Biochemist: The target is a MaoC domain protein dehydratase from Alphaproteobacteria, possibly just one domain of it, and the binder is a 69-residue minibinder.

Target sequence: MRYFDDFVVGERHDIPATYEMTKDEIVSFASKWDPQPFHVDEAAAAKSIYGTLTACGTHIQAVVLFLAARLPEETAVIGALGYDEVRFHKAAKLGDTLRLVIECIETKPSSSKPDRSVVKNRHILMNQSDETIFTQTTTLLIARKA

Starting binder: DDWEFDNKEEFDRFARRQKQGYQQMMRMFQEMAEHARQNGGNPEPYRAIMQYMRRRYRNFQDFARRYRQ

Backbone model:
Amino acid sequence: MRYFDDFVVGERHDIPATYEMTKDEIVSFASKWDPQPFHVDEAAAAKSIYGTLTACGTHIQAVVLFLAARLPEETAVIGALGYDEVRFHKAAKLGDTLRLVIECIETKPSSSKPDRSVVKNRHILMNQSDETIFTQTTTLLIARKA
Amino acid sequence: DDWEFDNKEEFDRFARRQKQGYQQMMRMFQEMAEHARQNGGNPEPYRAIMQYMRRRYRNFQDFARRYRQ
């Protein structure tokens, strides 16, 4: 279990898991949440600017959560306080293999709350060619070890 | 800020929001898993997210018990 005092600004975690963007995954997700032709129909997607099926934005965000859950050591998270600087840099395409890096960018101990403090992490989602797909900053409330 | 709770009442409001958010996310990912299973997708990523969120909610519950003492 990682508590607040175990976090070091600049630490970098390459998540030891990947997510494959298959046709079935892209179409199944988008059919419920964002059924644009270029997310659910290969023929329509072939005519799009990307030339193939692409994952919808909500699917990308779910993949980030799935990969973040594969961090080997559990963190004493009390709650997620927010997300900032959410950016979609490139499309996630049919056949892409996605991987996640988590970097600690800020720790802010509470001067008045010795049992908890705030950590900011950057999530960096990349494809198999090391192109950045999606980034965000997460703000987490983390317990301190009793 | 909501996380800067200083008393029982403020903490209870924070705790209610954590519980509500947890329950909402569990329902959403359960629906996602079922939708994937019925429509040729893979339900396992959503079930993995649910397991992760359950572990995080247990961590909050452990913190809440200590805080209320």

What is the site like?

Structural biologist: Target helices present F29, W33, L65, F66 and A69, bordered by polar residues such as E25, S28 and R70. Strands and loops add I78, L81 and L141, along with charged E74, K113, D115 and R116. The binder meets them with two helices and its loops. All structures and binding outcomes here are computed, with no measurements behind them.

Biochemist: What happens with R56→S + F60→E in the binder's second helix?

Structural biologist: R56 grazes target V77, G79, A80 and L140, while F60 rests on target I78. Predicted affinity decreases sharply, and no reliable pose emerges. Placing a charge against isoleucine is a plausible cause, but the mutations aren't separated.

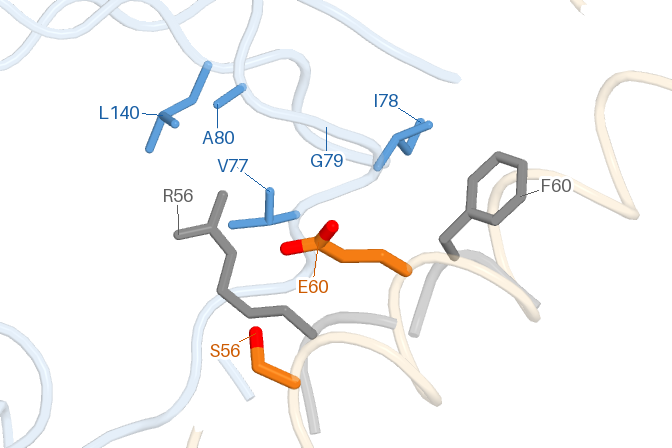
R56→S + F60→E near target V77, I78 and L140, with old side chains gray, new ones orange and target residues blue. Here and below, any dashes link polar atoms that lie close in one sampled model; the description keeps to bonds found in a majority of the models.

Biochemist: And N39→S + N59→K?

Structural biologist: N39, in the first helix, brushes target S28. N59, in the second, hydrogen-bonds to target E74 and the T75 backbone. This mutant has decreased predicted affinity. S39 bonds to S28, and K59 touches target M1 and forms a salt bridge with E74. However, the T75 bond goes, as does binder F5's backbone bond to target R116. The salt bridge may not repay those losses.

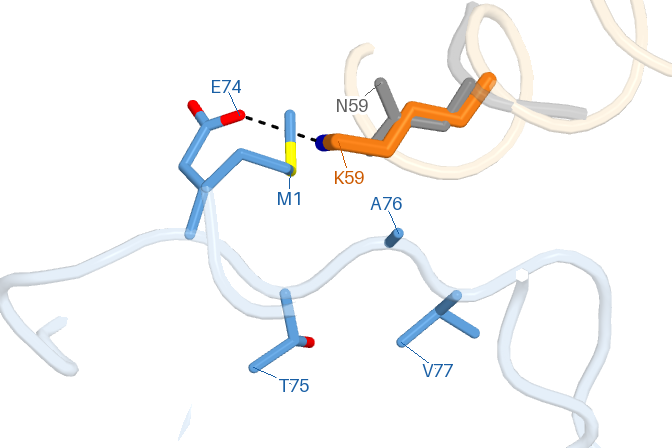
N59→K beside target M1, E74 and T75.

Biochemist: What about N59→D alone?

Structural biologist: It replaces the same amide bonded to target E74 and T75. The decrease in predicted affinity is large, with no dependable placement. Aspartate is similar in size, but its side chain cannot donate hydrogen bonds and probably repels E74.

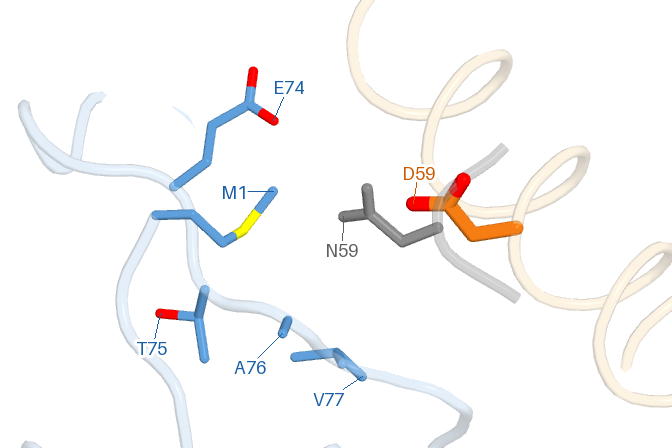
N59→D near target E74 and T75.

Biochemist: How does F63→M fare?

Structural biologist: F63, late in the second helix, lies against target I78, D115 and R116. Predicted affinity decreases steeply, and the binder's position becomes uncertain. Methionine is hydrophobic too, so this spot seems to need the ring's broad, rigid face.

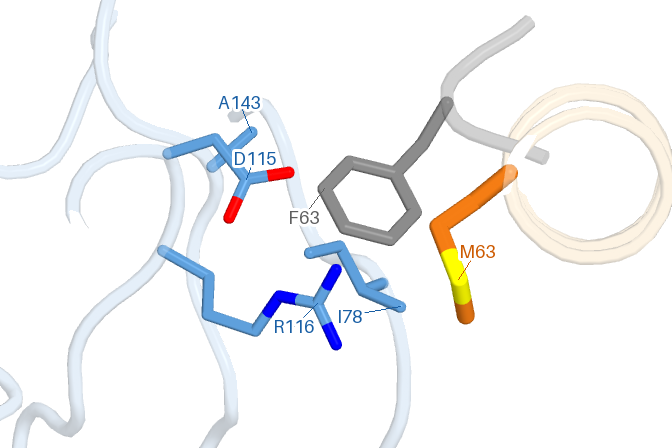
F63→M among target I78, D115 and R116.

Biochemist: And M28→F in the first helix?

Structural biologist: M28 leans on target W33. Predicted affinity is essentially unchanged, so the starting design remains the current lead. Phenylalanine meets the same tryptophan, and apparently either nonpolar group serves.

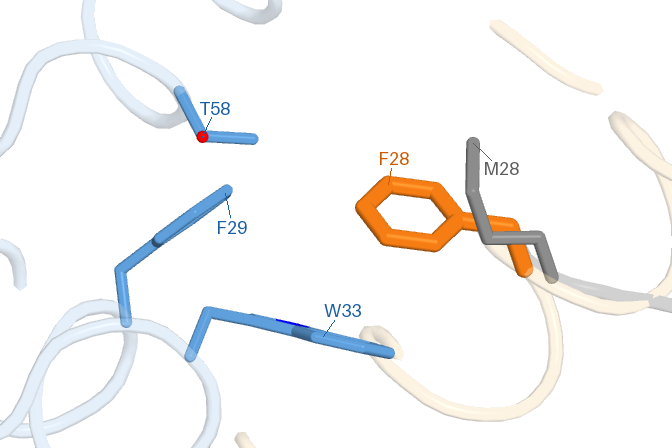
M28→F beside target F29 and W33.

Biochemist: What does E4→D + I49→Q do?

Structural biologist: E4, in the N-terminal loop, skims target K113 and R116. I49, in the second helix, covers target L65 and F66. There is a large decrease in predicted affinity, and the pose shifts. D4 bonds to target S110 and S112, while Q49 keeps F66 and bonds to target R70 but leaves L65. Binder W3 and F5 lose their backbone bonds to R116. A polar group on a hydrophobic patch could be responsible, though neither mutation is isolated.

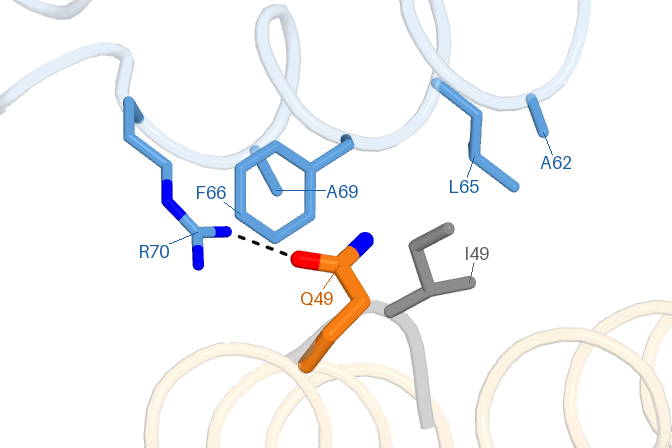
I49→Q near target L65, F66 and R70.

Biochemist: How about G41→H + Y67→D?

Structural biologist: G41, between the helices, sits loosely by target D24, E25 and S28. Y67, ending the second helix, grazes target D115 and R116. Together they decrease predicted affinity greatly. H41 bonds to D24, and D67 pairs with R116 but lies near the like charge of D115. The binder's W3 and F5 backbone bonds to R116 vanish, perhaps because D67 draws the arginine away.

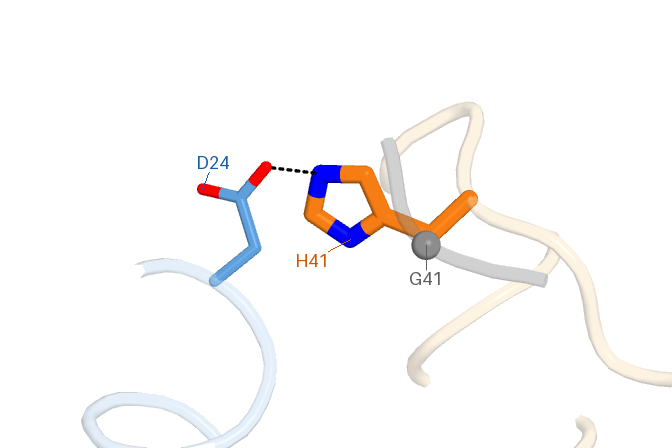
G41→H beside target D24, with the old binder overlaid on the new pose.

Biochemist: And A36→Y?

Structural biologist: A36, in the first helix, has only slight contact with target S28. Predicted affinity decreases markedly. Tyrosine touches and hydrogen-bonds to target E25, but the distant F5 backbone bond to target R116 and D6 salt bridge to target K113 break. The bulky ring probably nudges the whole binder out of position.

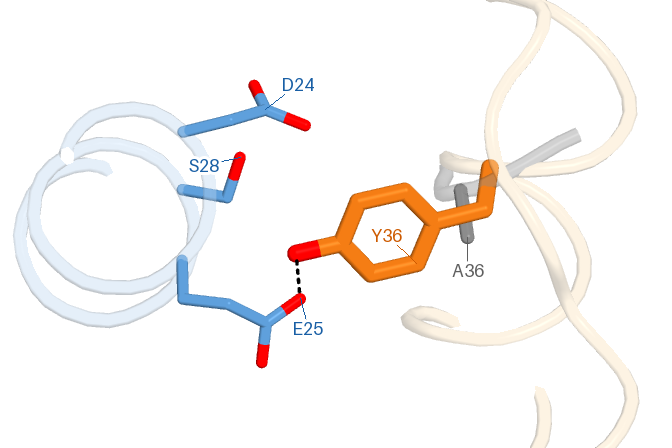
A36→Y near target D24, E25 and S28, with the old binder overlaid on the new pose.

Biochemist: What comes of E4→N?

Structural biologist: E4 is the loop residue skimming target K113 and R116. Predicted affinity holds about level. Asparagine just brushes K113, and binder W3 loses its backbone bond to R116. The negative charge here seems dispensable.

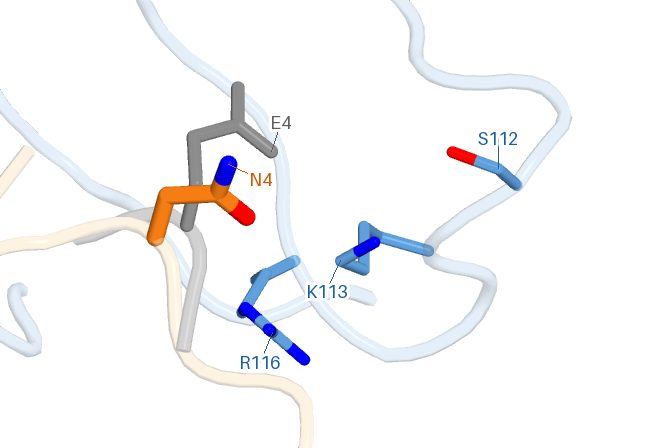
E4→N near target S112, K113 and R116.

Biochemist: And F29→K in the binder?

Structural biologist: That first-helix ring sits on target L65. Predicted affinity decreases drastically, and no convincing complex forms. Lysine likely removes hydrophobic cover and brings a charge to a surface that cannot compensate it.

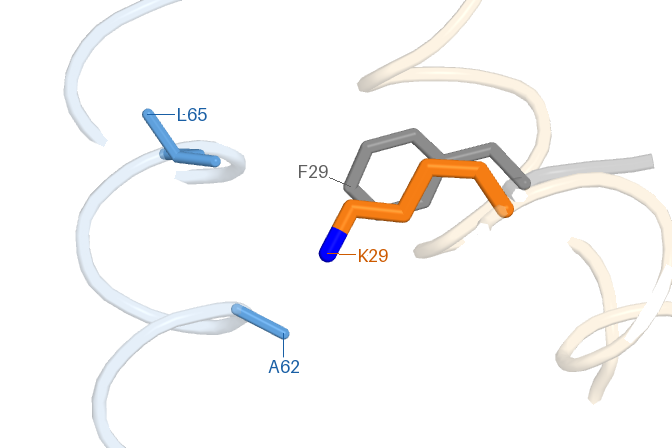
Binder F29→K beside target A62 and L65.

Biochemist: What about N39→S by itself?

Structural biologist: N39 only brushes target S28. Predicted affinity increases, and this mutant becomes the current lead. Serine hydrogen-bonds to S28, although binder P45 leaves target Y19. The shorter side chain seems to suit the gap. This also implicates N59→K in the earlier pair's decrease.

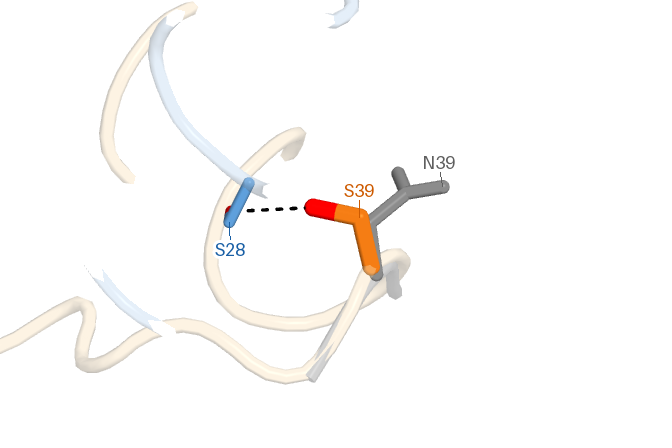
N39→S facing target S28.

Biochemist: On that background, what does E4→N + P45→G do?

Structural biologist: E4 lies lightly against target K113 and R116, while P45, early in the second helix, contacts target F66. Against the current lead, predicted affinity decreases heavily. N4 bonds to target S110, S112 and R116, displacing the bonds from binder W3 and F5, and G45 scarcely reaches F66. Since E4→N was neutral earlier, losing proline's packing and rigidity is the likelier cause.

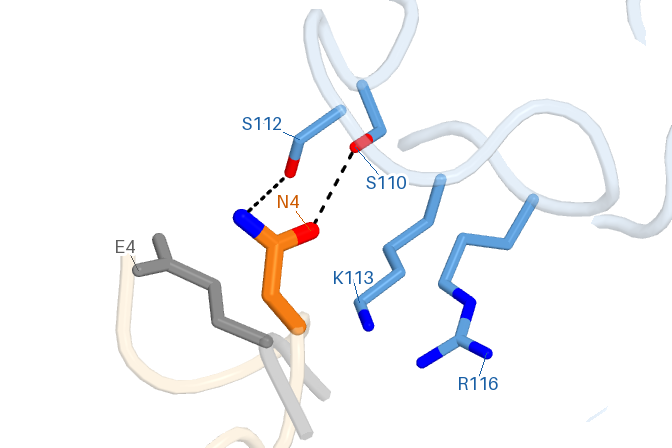
E4→N among target S110, S112, K113 and R116.

Biochemist: And D6→N?

Structural biologist: D6, in the N-terminal loop, forms a salt bridge with target K113. Predicted affinity hardly moves. Asparagine keeps only a faint contact, suggesting that the ion pair contributes little.

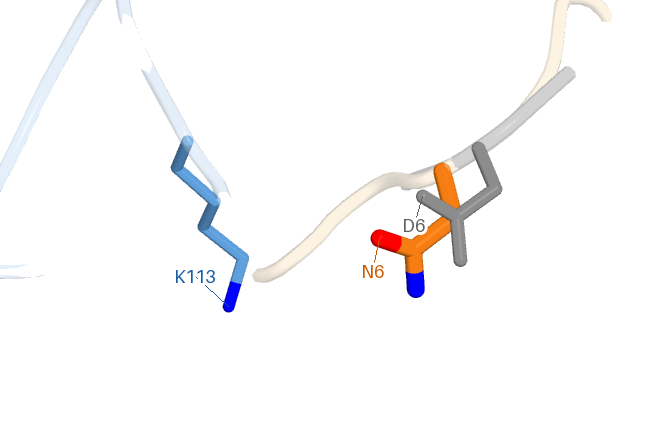
D6→N beside target K113.

Biochemist: How does R56→V do?

Structural biologist: In the current lead, R56 rests on target V77. There is no real change in predicted affinity. Valine touches V77 and I78, while binder F14 and Y52 lose contact with target I78 and L65, respectively. Arginine appears unnecessary, which casts suspicion on F60→E in the earlier pair, though serine isn't valine.

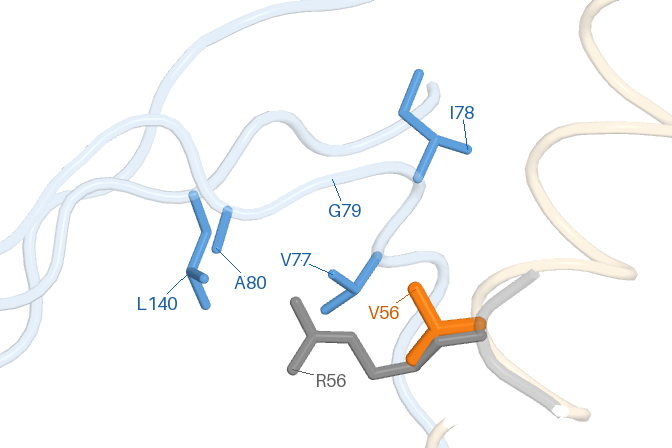
R56→V near target V77 and I78.

Biochemist: And G41→A?

Structural biologist: This loop glycine hovers by target D24, E25 and S28. Predicted affinity stays much the same. Alanine touches E25, and binder P45 regains target Y19. A methyl group seems to fit without adding much.

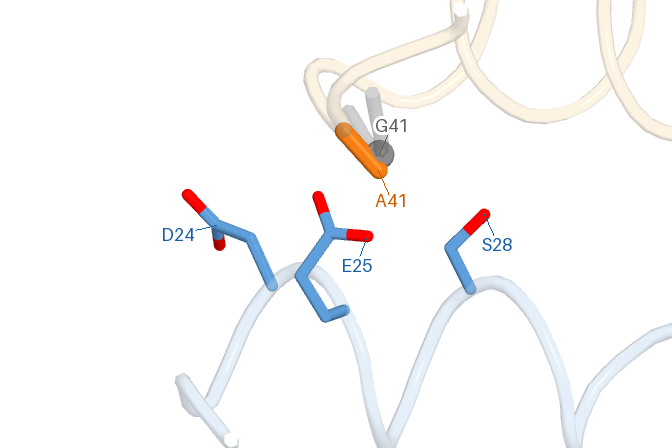
G41→A near target D24, E25 and S28.

Biochemist: What happens with M32→K + F60→N?

Structural biologist: M32, in the first helix, nestles against target F29 and W33, and F60 covers target I78. The pair brings a severe decrease in predicted affinity and leaves no trustworthy pose. Both mutations put polar groups on hydrophobic surfaces, so either could be responsible.

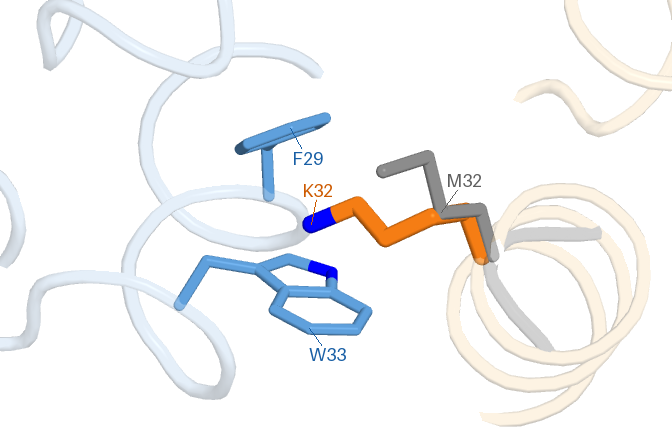
M32→K near target F29 and W33, with the mutant overlaid on the earlier design's pose.

Biochemist: And F5→I?

Structural biologist: Loop residue F5 lies against target R116 and bonds to it through the backbone. Predicted affinity decreases. Isoleucine keeps that bond but loses the packing. Binder W3 also loses its R116 bond, and binder F14 leaves target L141. A flat ring probably supports the arginine better than a branched chain.

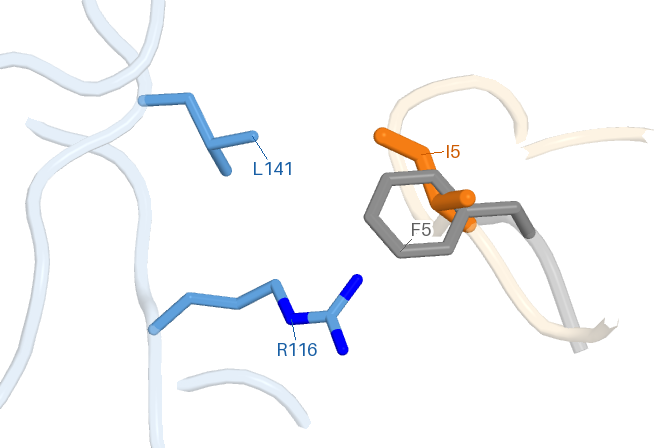
F5→I beside target R116 and L141.

Biochemist: What about D6→H + Y46→F?

Structural biologist: D6 pairs with target K113, and Y46, in the second helix, contacts target F29. The result is a decrease in predicted affinity. H6 finds no lasting partner, while F46 still meets F29. Losing the salt bridge was harmless with D6→N, so histidine itself or the missing hydroxyl may matter. The contacts don't settle it.

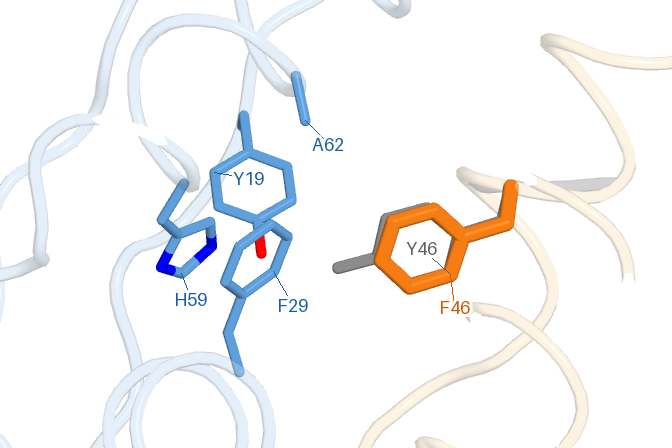
Y46→F near target Y19, F29, H59 and A62.

Biochemist: And A48→I + Y52→L?

Structural biologist: Both are in the second helix, A48 on target F66 and Y52 on target L65 and A69. Predicted affinity increases, making this mutant the current lead. I48 spans F66 and R70, while L52 keeps only A69, and binder F14 leaves target I78. The two aliphatic chains may fit this helical face better, but neither can be credited alone.

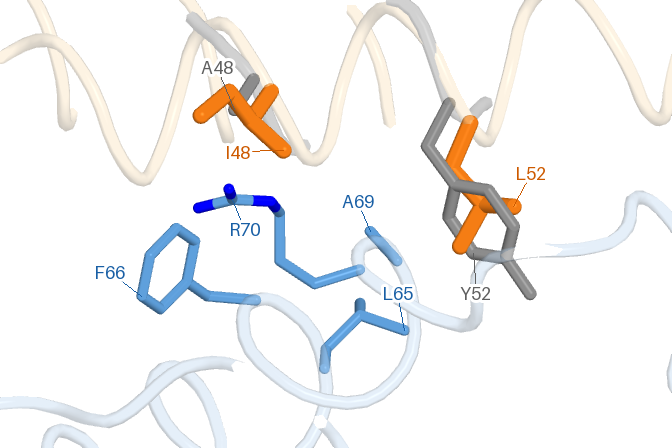
A48→I + Y52→L against target L65, F66, A69 and R70.

Biochemist: Which design is best overall?

Structural biologist: The one carrying N39→S + A48→I + Y52→L. Its modelled interface is confident, and its predicted affinity is far above that of the starting design.

Final binder: DDWEFDNKEEFDRFARRQKQGYQQMMRMFQEMAEHARQSGGNPEPYRIIMQLMRRRYRNFQDFARRYRQ

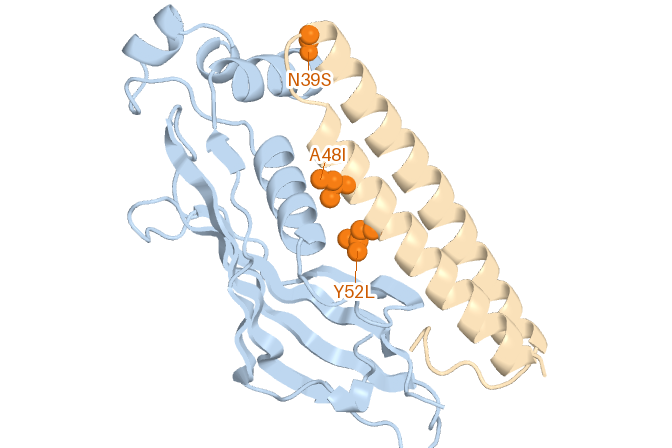
The final complex, with the target pale blue, the binder pale orange and the side chains changed by N39→S + A48→I + Y52→L as orange spheres.

Biochemist: So what does this target want from a binder?

Structural biologist: The predictions favor hydrophobic cover with a few well-placed polar groups. Binder F29 on target L65, F63 by target I78 and R116, and F5 on R116 have the clearest support from single mutations. Evidence from pairs also favors nonpolar M32 on target F29 and W33, F60 on I78, and P45, I48, I49 and L52 along target L65 to R70.

At the edges, they favor serine at binder position 39 for target S28, a neutral amide at 59 by target E74 and T75, and a small residue at 36. Binder positions 4, 6, 28, 41 and 56 tolerate some substitutions. They disfavor polar groups on the hydrophobic patches, either charge at 59, and new contacts that cost the binder's F5 backbone bond to target R116.